A binder at this site has to cover exposed hydrocarbon without stranding the charges beside it. The target is superinfection exclusion protein B from Morganellaceae, possibly one domain of it, and the site mixes isoleucine, leucine and valine with several glutamates across helices and loops. The binder is a nanobody (VHH). All structures and effects on binding here are computed predictions, not measurements.

Target sequence: MPNWIEAVIAYLKQNTSLRFNMFWLLSWFALLIFTPIGYIEFINSKLLQWDNPYIVSSLFFVPVSYFISYFVKLFIKLCIDLNRALTQVRLNKKKKNNINNVTDKEASIIAIFAEIGLDSELSFDSMNEKGVIELFNKGIIEPIRGDYINEPNCRYRITRNYLKDIEYALVNNTKIRKAYEEVR

Starting nanobody: QVQLVESGGGSVQAGGSLRLSCAASGYTYSIRFIAWFRQAPGKGDERVAVIVPKYGVTNYADSVKGRFTISQDNAKNTVYLQMNSLKPEDTALYYCASKTSNGPPGEYDNWGQGTQVTVSS

Here is the predicted structure of the unmutated complex.
């Protein structure tokens, strides 16, 4: 077997996965089954003119089905990436609104976290402190693993995905900044 | 001005318990934070516990979490540090400090003299 044939075969194999190969095979069978006999005979008449026109069309559909499968894969990837981007935009808008709409009590609690340490664990009475419940419902604070929000001494920390937004808000949000200046 | 006086230190065997007191006097309404610090020989200061008197919020260092409890008596303007399951490495000078609304931001502006805690093995 000529060395260039082996090189071509090796090149074609290096960019495939099991899942993609199965979809490619299905696409190839779909082309064979659903293509009308007239087109199969036309392909044979223009290429190799062999006795069995299905052999010629089978060979022709290998690269065609590969490109169809590749473009379907790209389209699906594009749709998934777009949906992730839209979801991220919605989540970021919700985070911004949650911080911009803090009450004075919520701002005071955020200020205590900032003074003691943004990565600290603080115990609160969730049942008696409205600001703690509001921050928990917004997802700005979360209970430490193993603690329950109905307990009078539940420990809380600032949720990791809010840390940067809280650092920014300590300087730029008037209500939070003022609360921090009053506490420190 | 706020004055802080510690008491309750002493010697105890490992596994024992002590309760430290930090009595505050003066403009106690201005107190924002009260913290317990300790200084072991040859080591720097470590903040072991903090309480926010207005909200009853507490925080503990990892080295003492689950063993020490900070609490307050609002009527007496006193903060307590209950130290359980004491270890020899807890041997240090323990002192309290406060942050007040009248002091520099971000700094403890009133310090107690301290009380010695010694834990023998």
């Amino acid at each position: 077997m000529p060395n260039w044939i082996e090189a071509v075969i090796a090149y074609l194999k290096q960019n495939t996965s099991l899942r993609f190969n199965m979809f490619w095979l299905l696409s190839w069978f779909a082309l064979l089954i659903f293509t009308p006999i007239g087109y199969i005979e036309f392909i044979n008449s223009k290429l190799l003119q062999w006795d069995n026109p299905y052999i010629v069309s089978s060979l022709f559909f290998v690269p065609v089905s590969y490109f169809i499968s590749y473009f379907v894969k790209l389209f699906i990837k594009l749709c998934i990436d777009l949906n992730r981007a839209l979801t991220q935009v919605r989540l970021n808008k919700k985070k911004k609104n949650n911080i911009n709409n803090v009450t004075d009590k919520e701002a005071s609690i955020i200020a205590i976290f900032a003074e003691i340490g943004l990565d600290s664990e603080l115990s609160f009475d969730s049942m008696n402190e409205k600001g703690v419940i509001e921050l928990f419902n917004k997802g700005i604070i979360e209970p430490i693993r193993g603690d329950y929000i109905n307990e009078p001494n539940c420990r809380y920390r600032i949720t990791r995905n809010y840390l940067k937004d809280i650092e920014y808000a300590l300087v730029n949000n008037t209500k939070i900044r003022k609360a921090y200046e009053e506490v420190r | 001005q706020v004055q802080l006086v510690e008491s309750g230190g002493g010697s105890v065997q490992a596994g024992g318990s002590l309760r430290l007191s930090c009595a505050a006097s003066g403009y106690t309404y201005s107190i924002r934070f009260i913290a317990w610090f300790r200084q072991a020989p040859g080591k720097g200061d470590e903040r072991v516990a903090v309480i926010v008197p207005k909200y009853g919020v507490t925080n503990y260092a990892d080295s003492v979490k689950g063993r020490f409890t900070i609490s307050q008596d609002n009527a007496k303007n006193t903060v307590y540090l209950q130290m359980n399951s004491l270890k020899p490495e807890d041997t240090a000078l323990y002192y309290c400090a406060s942050k007040t609304s009248n002091g520099p931001p971000g700094e403890y502006d009133n310090w107690g003299q301290g009380t010695q805690v010694t834990v023998s093995s």

Numbering runs sequentially along each chain and follows no antibody scheme. At the start, binder Phe33, Val50 and Asn59 gather around target Ile116, whose backbone takes a hydrogen bond from framework Arg47. Binder Val52 and Tyr55 cover target Ile112, while binder Lys99 and Lys65 form salt bridges with target Glu115 and Glu121, respectively. Each mutant is made from the parent, the best design up to that point.

Next to the parent, the F33Y/T58F/P105S mutant is predicted to bind worse. In the parent, Phe33 of CDR1 lies against target Glu115, Ile116 and Val183, Thr58 of CDR2 pairs its backbone with that of target Ser123, and Pro105 of CDR3 rests on target Arg184. The mutant has no reliable placement, so contacts cannot say which mutation is responsible.

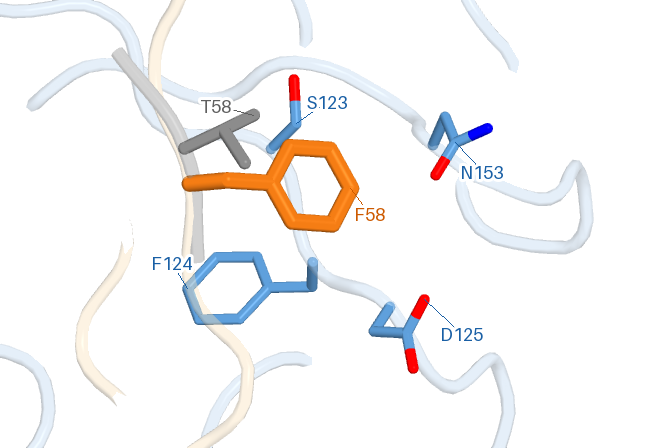
T58F near target Ser123, Phe124 and Asp125, with the old side chain gray, the new one orange and target residues blue. Each close-up shows one of several predicted models, with close polar atoms joined by dashes; some don't hold up in repeat predictions, and the text doesn't count them.

Predicted binding after V52I/Y55R is better than that of the parent. Both CDR2 positions keep their contact with target Ile112, and binder Arg55 adds a hydrogen bond to target Ser108 and a salt bridge to target Glu129. Arginine plausibly suits this spot because its stem can cover hydrocarbon while its charged tip reaches polar neighbours, although the larger Ile52 may also contribute. Both mutations are carried forward.

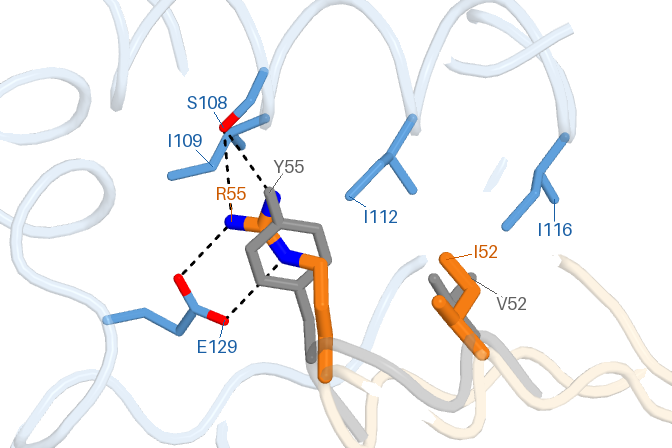
Y55R and V52I with target Ser108, Ile112, Ile116 and Glu129.

If you make V57R/T58R in the parent, modelled binding goes down sharply. Binder Val57 sits against target Leu122 and Phe124 before the change, and Thr58 bonds to target Ser123 through both backbone and side chain. No dependable pose emerges afterwards. Two long cations are probably a poor substitute for compact residues lying this close to a partly nonpolar stretch.

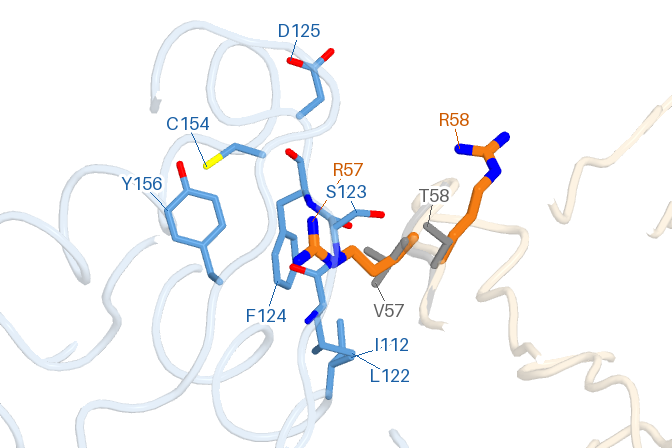
V57R and T58R laid onto the parent's pose, near target Leu122, Ser123 and Phe124.

F33V/K99F/P105V leaves the nanobody a much weaker binder in the prediction, with no settled position on the target. It removes the Phe33 ring from target Ile116 and Val183, replaces the proline on target Arg184, and takes away the Lys99 charge that pairs with target Glu115. Leaving that carboxylate without its partner is one likely cost among the three.

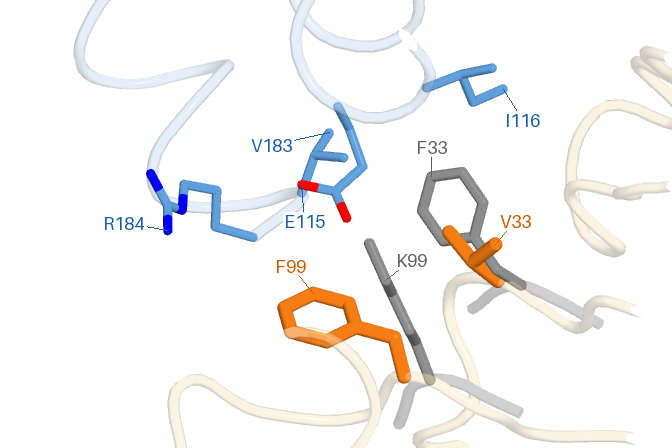
F33V and K99F with target Glu115, Ile116, Val183 and Arg184.

If R32W/P105Q is engineered into the parent, the target is expected to find it a far looser partner. The parent's Arg32 donates a hydrogen bond to the backbone of target Glu182, and its Pro105 leans on target Arg184. Both mutations thus alter contacts at the target's C-terminal end, and tryptophan lacks arginine's flexible reach. The mutant's pose is too uncertain to show what replaces them.

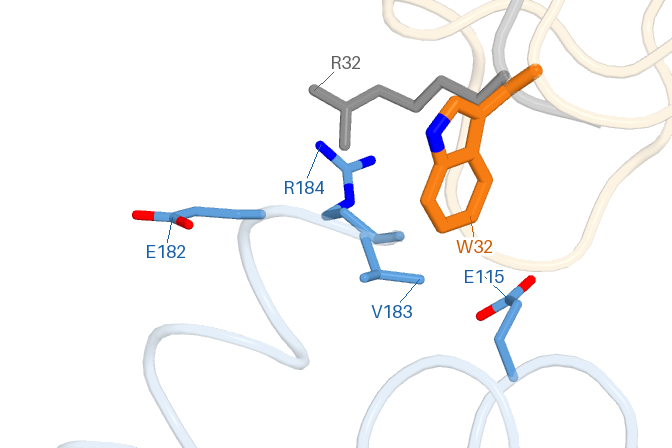
R32W with target Glu115, Glu182, Val183 and Arg184.

The computed affinity of the Y29D/F33S/E107D mutant, set against the parent, comes out ahead. Binder Ser33 gives up the ring's contacts with target Ile116 and Val183 and hydrogen bonds to target Glu115. The pose shifts, and binder Arg32 leaves the backbone of target Glu182 to form a salt bridge with Glu115 and a hydrogen bond to the backbone of target Tyr180. Binder Arg55 loses its links to target Ser108 and Glu129.

The smaller residue at 33 may make room for polar groups to close around Glu115. Binder Asp29 only grazes target Arg184, and position 107 has no lasting contact before or after, but neither can be ruled out as a contributor. This mutant becomes the parent.

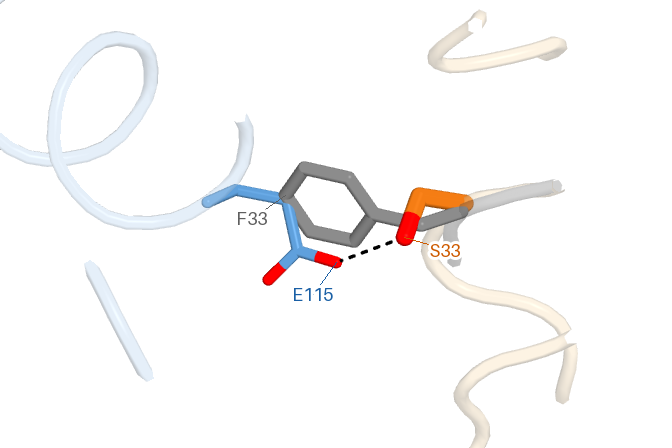
F33S beside target Glu115, with the old binder laid onto the new pose.

Next to the parent, the S33R/N59D/K99I mutant is predicted to bind far worse. It replaces two binder partners of target Glu115, Ser33 and Lys99, the latter also bonded to target Tyr180. The parent's Asn59 lies on target Ile116 and Leu122 and hydrogen bonds to the backbone of target Glu121. Aspartate has no side-chain donor and would bring negative charge to an acidic loop. This is inference, since the mutant cannot be placed with confidence.

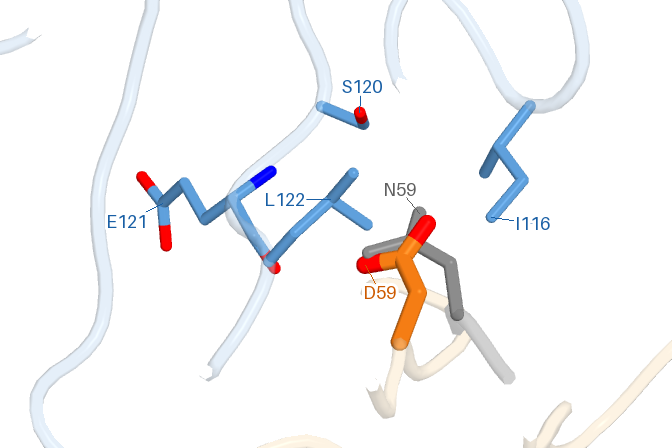
N59D with target Ile116, Ser120, Glu121 and Leu122.

Modelled binding after I52V/G103Y/P105Q is on par with that of the parent. Binder Val52 keeps target Ile116 but loses the isoleucine's reach to Glu115 and Val183. Binder Tyr103 only brushes target Tyr180, where glycine makes a backbone hydrogen bond, and position 105 trades target Ala114 for Leu118. New hydrogen bonds from binder Lys54 and Asn102 to target Arg184 may offset the losses. P105Q is evidently tolerable in this setting, but the parent is kept.

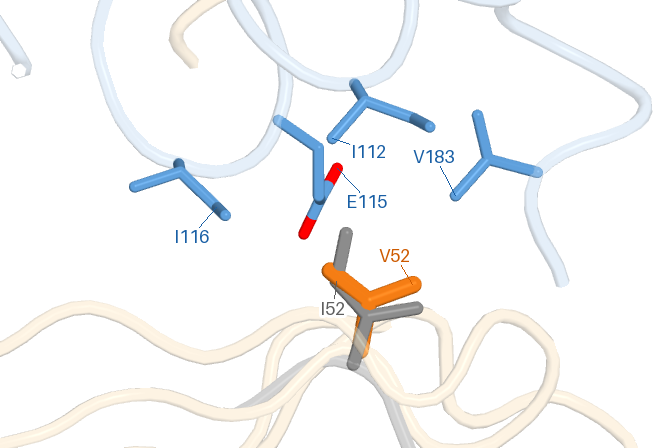
I52V with target Ile112, Glu115, Ile116 and Val183.

If you make S33G/N59D/G103A in the parent, predicted binding falls steeply, and no trustworthy pose remains. Glycine at binder position 33 has no hydroxyl for target Glu115, and Asp59 again removes the amide that bonds to the backbone of target Glu121. Binder Gly103 bonds to target Tyr180 through its backbone, which alanine could in principle still do. As even tyrosine is accommodated there, the other two mutations are the likelier causes.

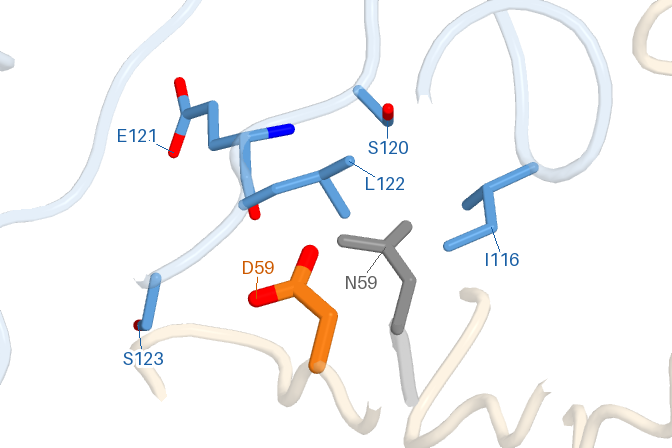
N59D with target Ile116 and the stretch from Ser120 to Ser123.

R32N/I52R/K99L leaves the nanobody, as modelled, a far weaker binder. Both salt bridges to target Glu115, from binder Arg32 and Lys99, become impossible. The new Arg52 restores a positive charge, but in the place where isoleucine fits against target Ile116 and Val183. Although the mutant's pose is unresolved, the result suggests that the location of a cation matters.

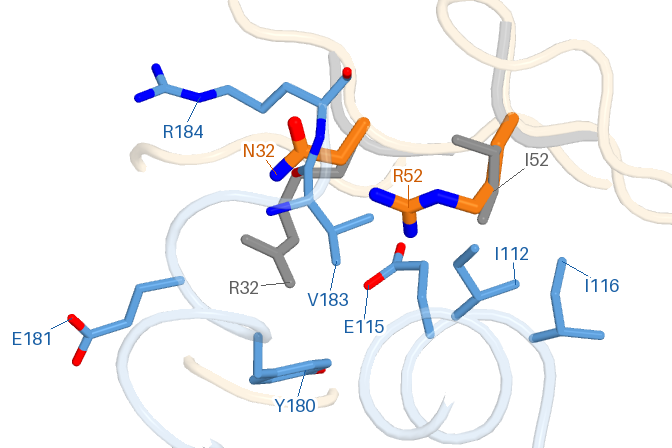
I52R and R32N laid onto the parent's pose, near target Glu115, Ile116, Tyr180 and Val183.

If R32V/S33K/K54Y is engineered into the parent, the target is predicted to find it a much looser partner. Valine cannot reproduce the way binder Arg32 links target Glu115 to the backbone of target Tyr180 and Glu181. Lysine may be too long for the gap that binder Ser33 fills beside Glu115, and tyrosine replaces the Lys54 that rests on target Arg184. There is no credible pose to help separate these effects.

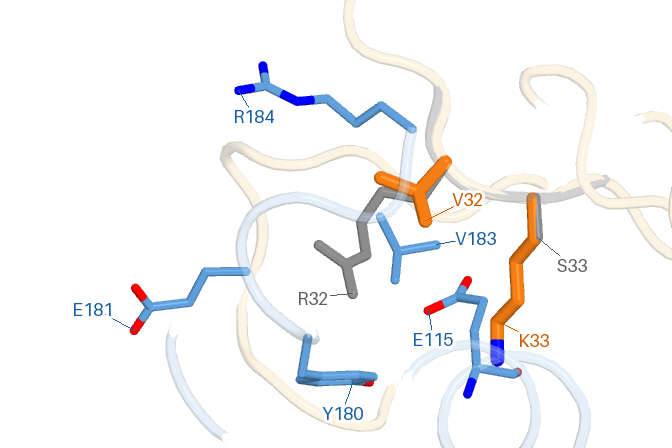
R32V and S33K laid onto the parent's pose, near target Glu115, Tyr180 and Glu181.

The predicted affinity of the I52Y/P105M mutant, set against the parent, comes out behind. Locally the contacts look good: binder Tyr52 covers target Ile112, Ile116 and Val183 and hydrogen bonds to Glu115, while position 105 moves from target Ala114 to Glu181 and Arg184. However, the pose shifts. Binder Arg32 loses its hold on Glu115 and on the backbone of target Tyr180, and binder Arg55, though it gains a bond to target Ser108, comes near the like charge of target Lys105. The costs elsewhere seem to outweigh the local gains.

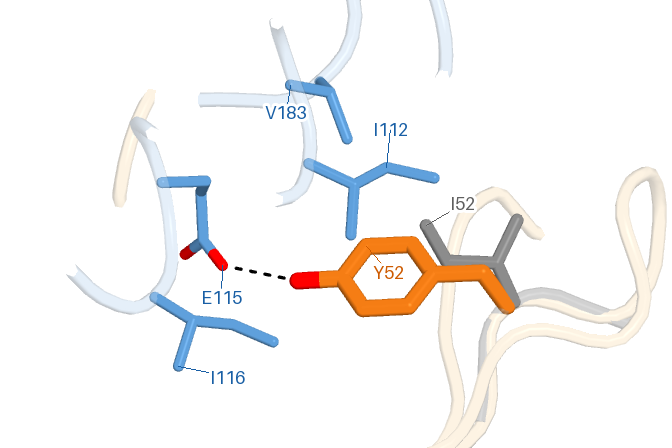
I52Y with target Ile112, Glu115, Ile116 and Val183, the old binder laid onto the new pose.

Next to the parent, the N102P/G103K/G106Y mutant is computed to bind better. Binder Pro102 lies against both target Tyr180 and Glu181, where asparagine meets only Glu181. Binder Lys103 keeps the backbone hydrogen bond to Tyr180, and position 106 still makes no consistent contact. Elsewhere, binder Arg47 and Pro105 settle onto target Ile116, the proline leaving target Ala114, and binder Lys99 exchanges its bond to Tyr180 for packing against target Glu115. Adding a proline and replacing two glycines may stiffen CDR3 in a useful shape, though no single mutation can be credited. All three are carried forward.

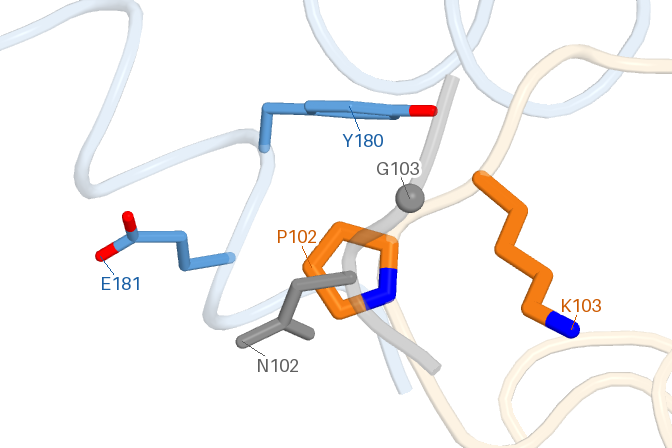
N102P and G103K with target Tyr180 and Glu181.

Expected binding after D29P/R32W/K99R is far worse than that of the parent, and the mutant finds no well-defined pose. Binder Asp29 has only a glancing contact with target Arg184 to lose, and arginine at 99 keeps the charge facing target Glu115. Suspicion falls mainly on the loss of binder Arg32, with its salt bridge and bonds to the target backbone, although proline could also distort CDR1.

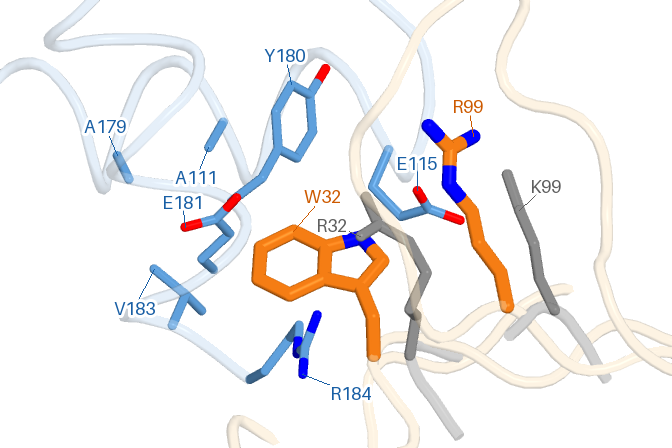
R32W and K99R with target Glu115, Tyr180, Glu181 and Val183.

If you make K54R/K99R in the parent, predicted binding stays put. Binder Arg54 rests on target Arg184 as lysine does, and Arg99 keeps the salt bridge to target Glu115 while adding a hydrogen bond to target Tyr180. In exchange, binder Lys103 loses its bond to Tyr180, and binder Arg47 and Pro105 no longer press on target Ile116. Either cation appears to serve at 99, so K99R alone is unlikely to explain the preceding result. The parent is unchanged.

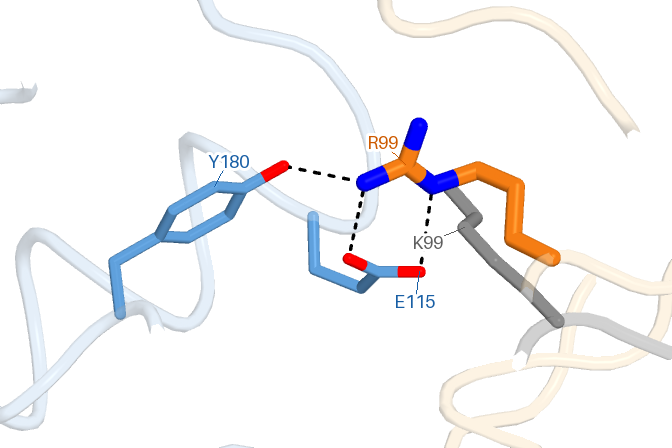
K99R with target Glu115 and Tyr180.

D29R/I52F leaves the nanobody a much weaker binder by prediction. The parent's Ile52 nests among target Ile112, Glu115, Ile116 and Val183, and a rigid ring may not fit there without moving the binder, in keeping with the shift seen in the Tyr52 mutant. Binder Arg29 could also be repelled by target Arg184. The mutant's placement is too doubtful to confirm either idea.

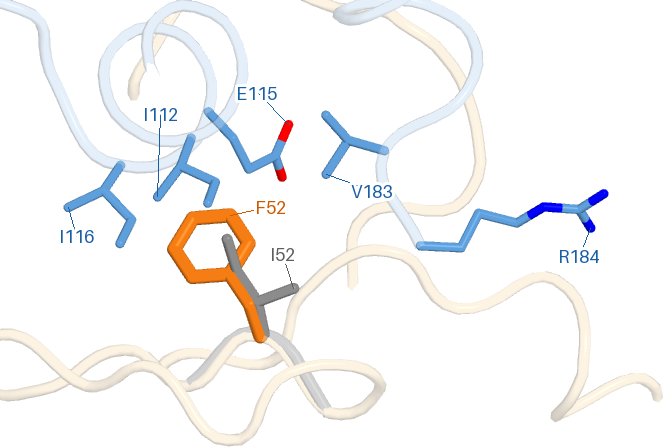
I52F laid onto the parent's pose, among target Ile112, Glu115, Ile116 and Val183.

If S30Y/K54I/P102G is engineered into the parent, the target is expected to find it a looser partner. Binder Gly102 only skims target Glu181, where proline covers both it and target Tyr180, and binder Pro105 lifts off target Ile116. Binder Tyr30 loses serine's faint contact with target Arg184, while Ile54 stays against that residue. Binder Asp29 gains a backbone hydrogen bond to Arg184 and binder Lys65 a salt bridge to target Glu121, apparently too little to make up for the lost CDR3 packing.

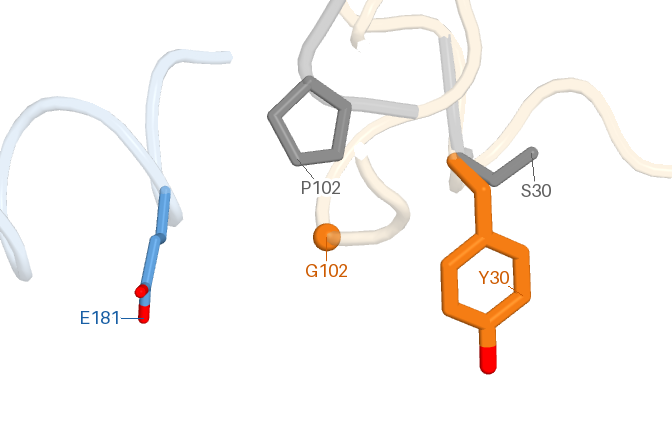
P102G and S30Y with target Glu181, the old binder laid onto the new pose.

The best design overall is Y29D/F33S/V52I/Y55R/N102P/G103K/G106Y/E107D. It is predicted to bind far better than the starting nanobody, and its modelled interface carries moderate confidence.

Final nanobody: QVQLVESGGGSVQAGGSLRLSCAASGYTDSIRSIAWFRQAPGKGDERVAVIIPKRGVTNYADSVKGRFTISQDNAKNTVYLQMNSLKPEDTALYYCASKTSPKPPYDYDNWGQGTQVTVSS

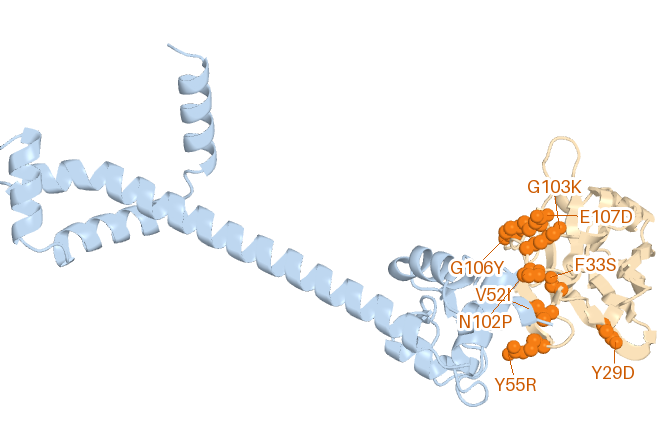
The whole final complex, with the target pale blue, the binder pale orange and the side chains that differ from the start as orange spheres.

The predictions favor a binder that surrounds target Glu115 with cations and hydrogen-bond donors: Arg32, which also reaches the backbone of target Tyr180 and Glu181, a small hydroxyl at 33, and lysine or arginine at 99. Over target Ile112 and Ile116 they favor compact aliphatic residues, namely binder Val50, Val57 and isoleucine (or perhaps valine) at 52. Around that patch, binder Arg47 and Asn59 bond to the target backbone, and Arg55 covers Ile112 and, in the final model, pairs with target Glu129. In CDR3, the favored loop puts Pro102 against target Tyr180 and Glu181 and Pro105 against target Ile116 and Gly117.

Every mutant carries several mutations, so what to avoid rests on combinations. The predictions disfavor designs that replace binder Arg32, make 99 hydrophobic, put aspartate at 59, place an aromatic ring or arginine at 52, or put long cations at 33 or at 57 and 58 together. They favor keeping the target's isoleucines covered with modest hydrocarbon side chains, in a pose that lets the polar residues stay on Glu115.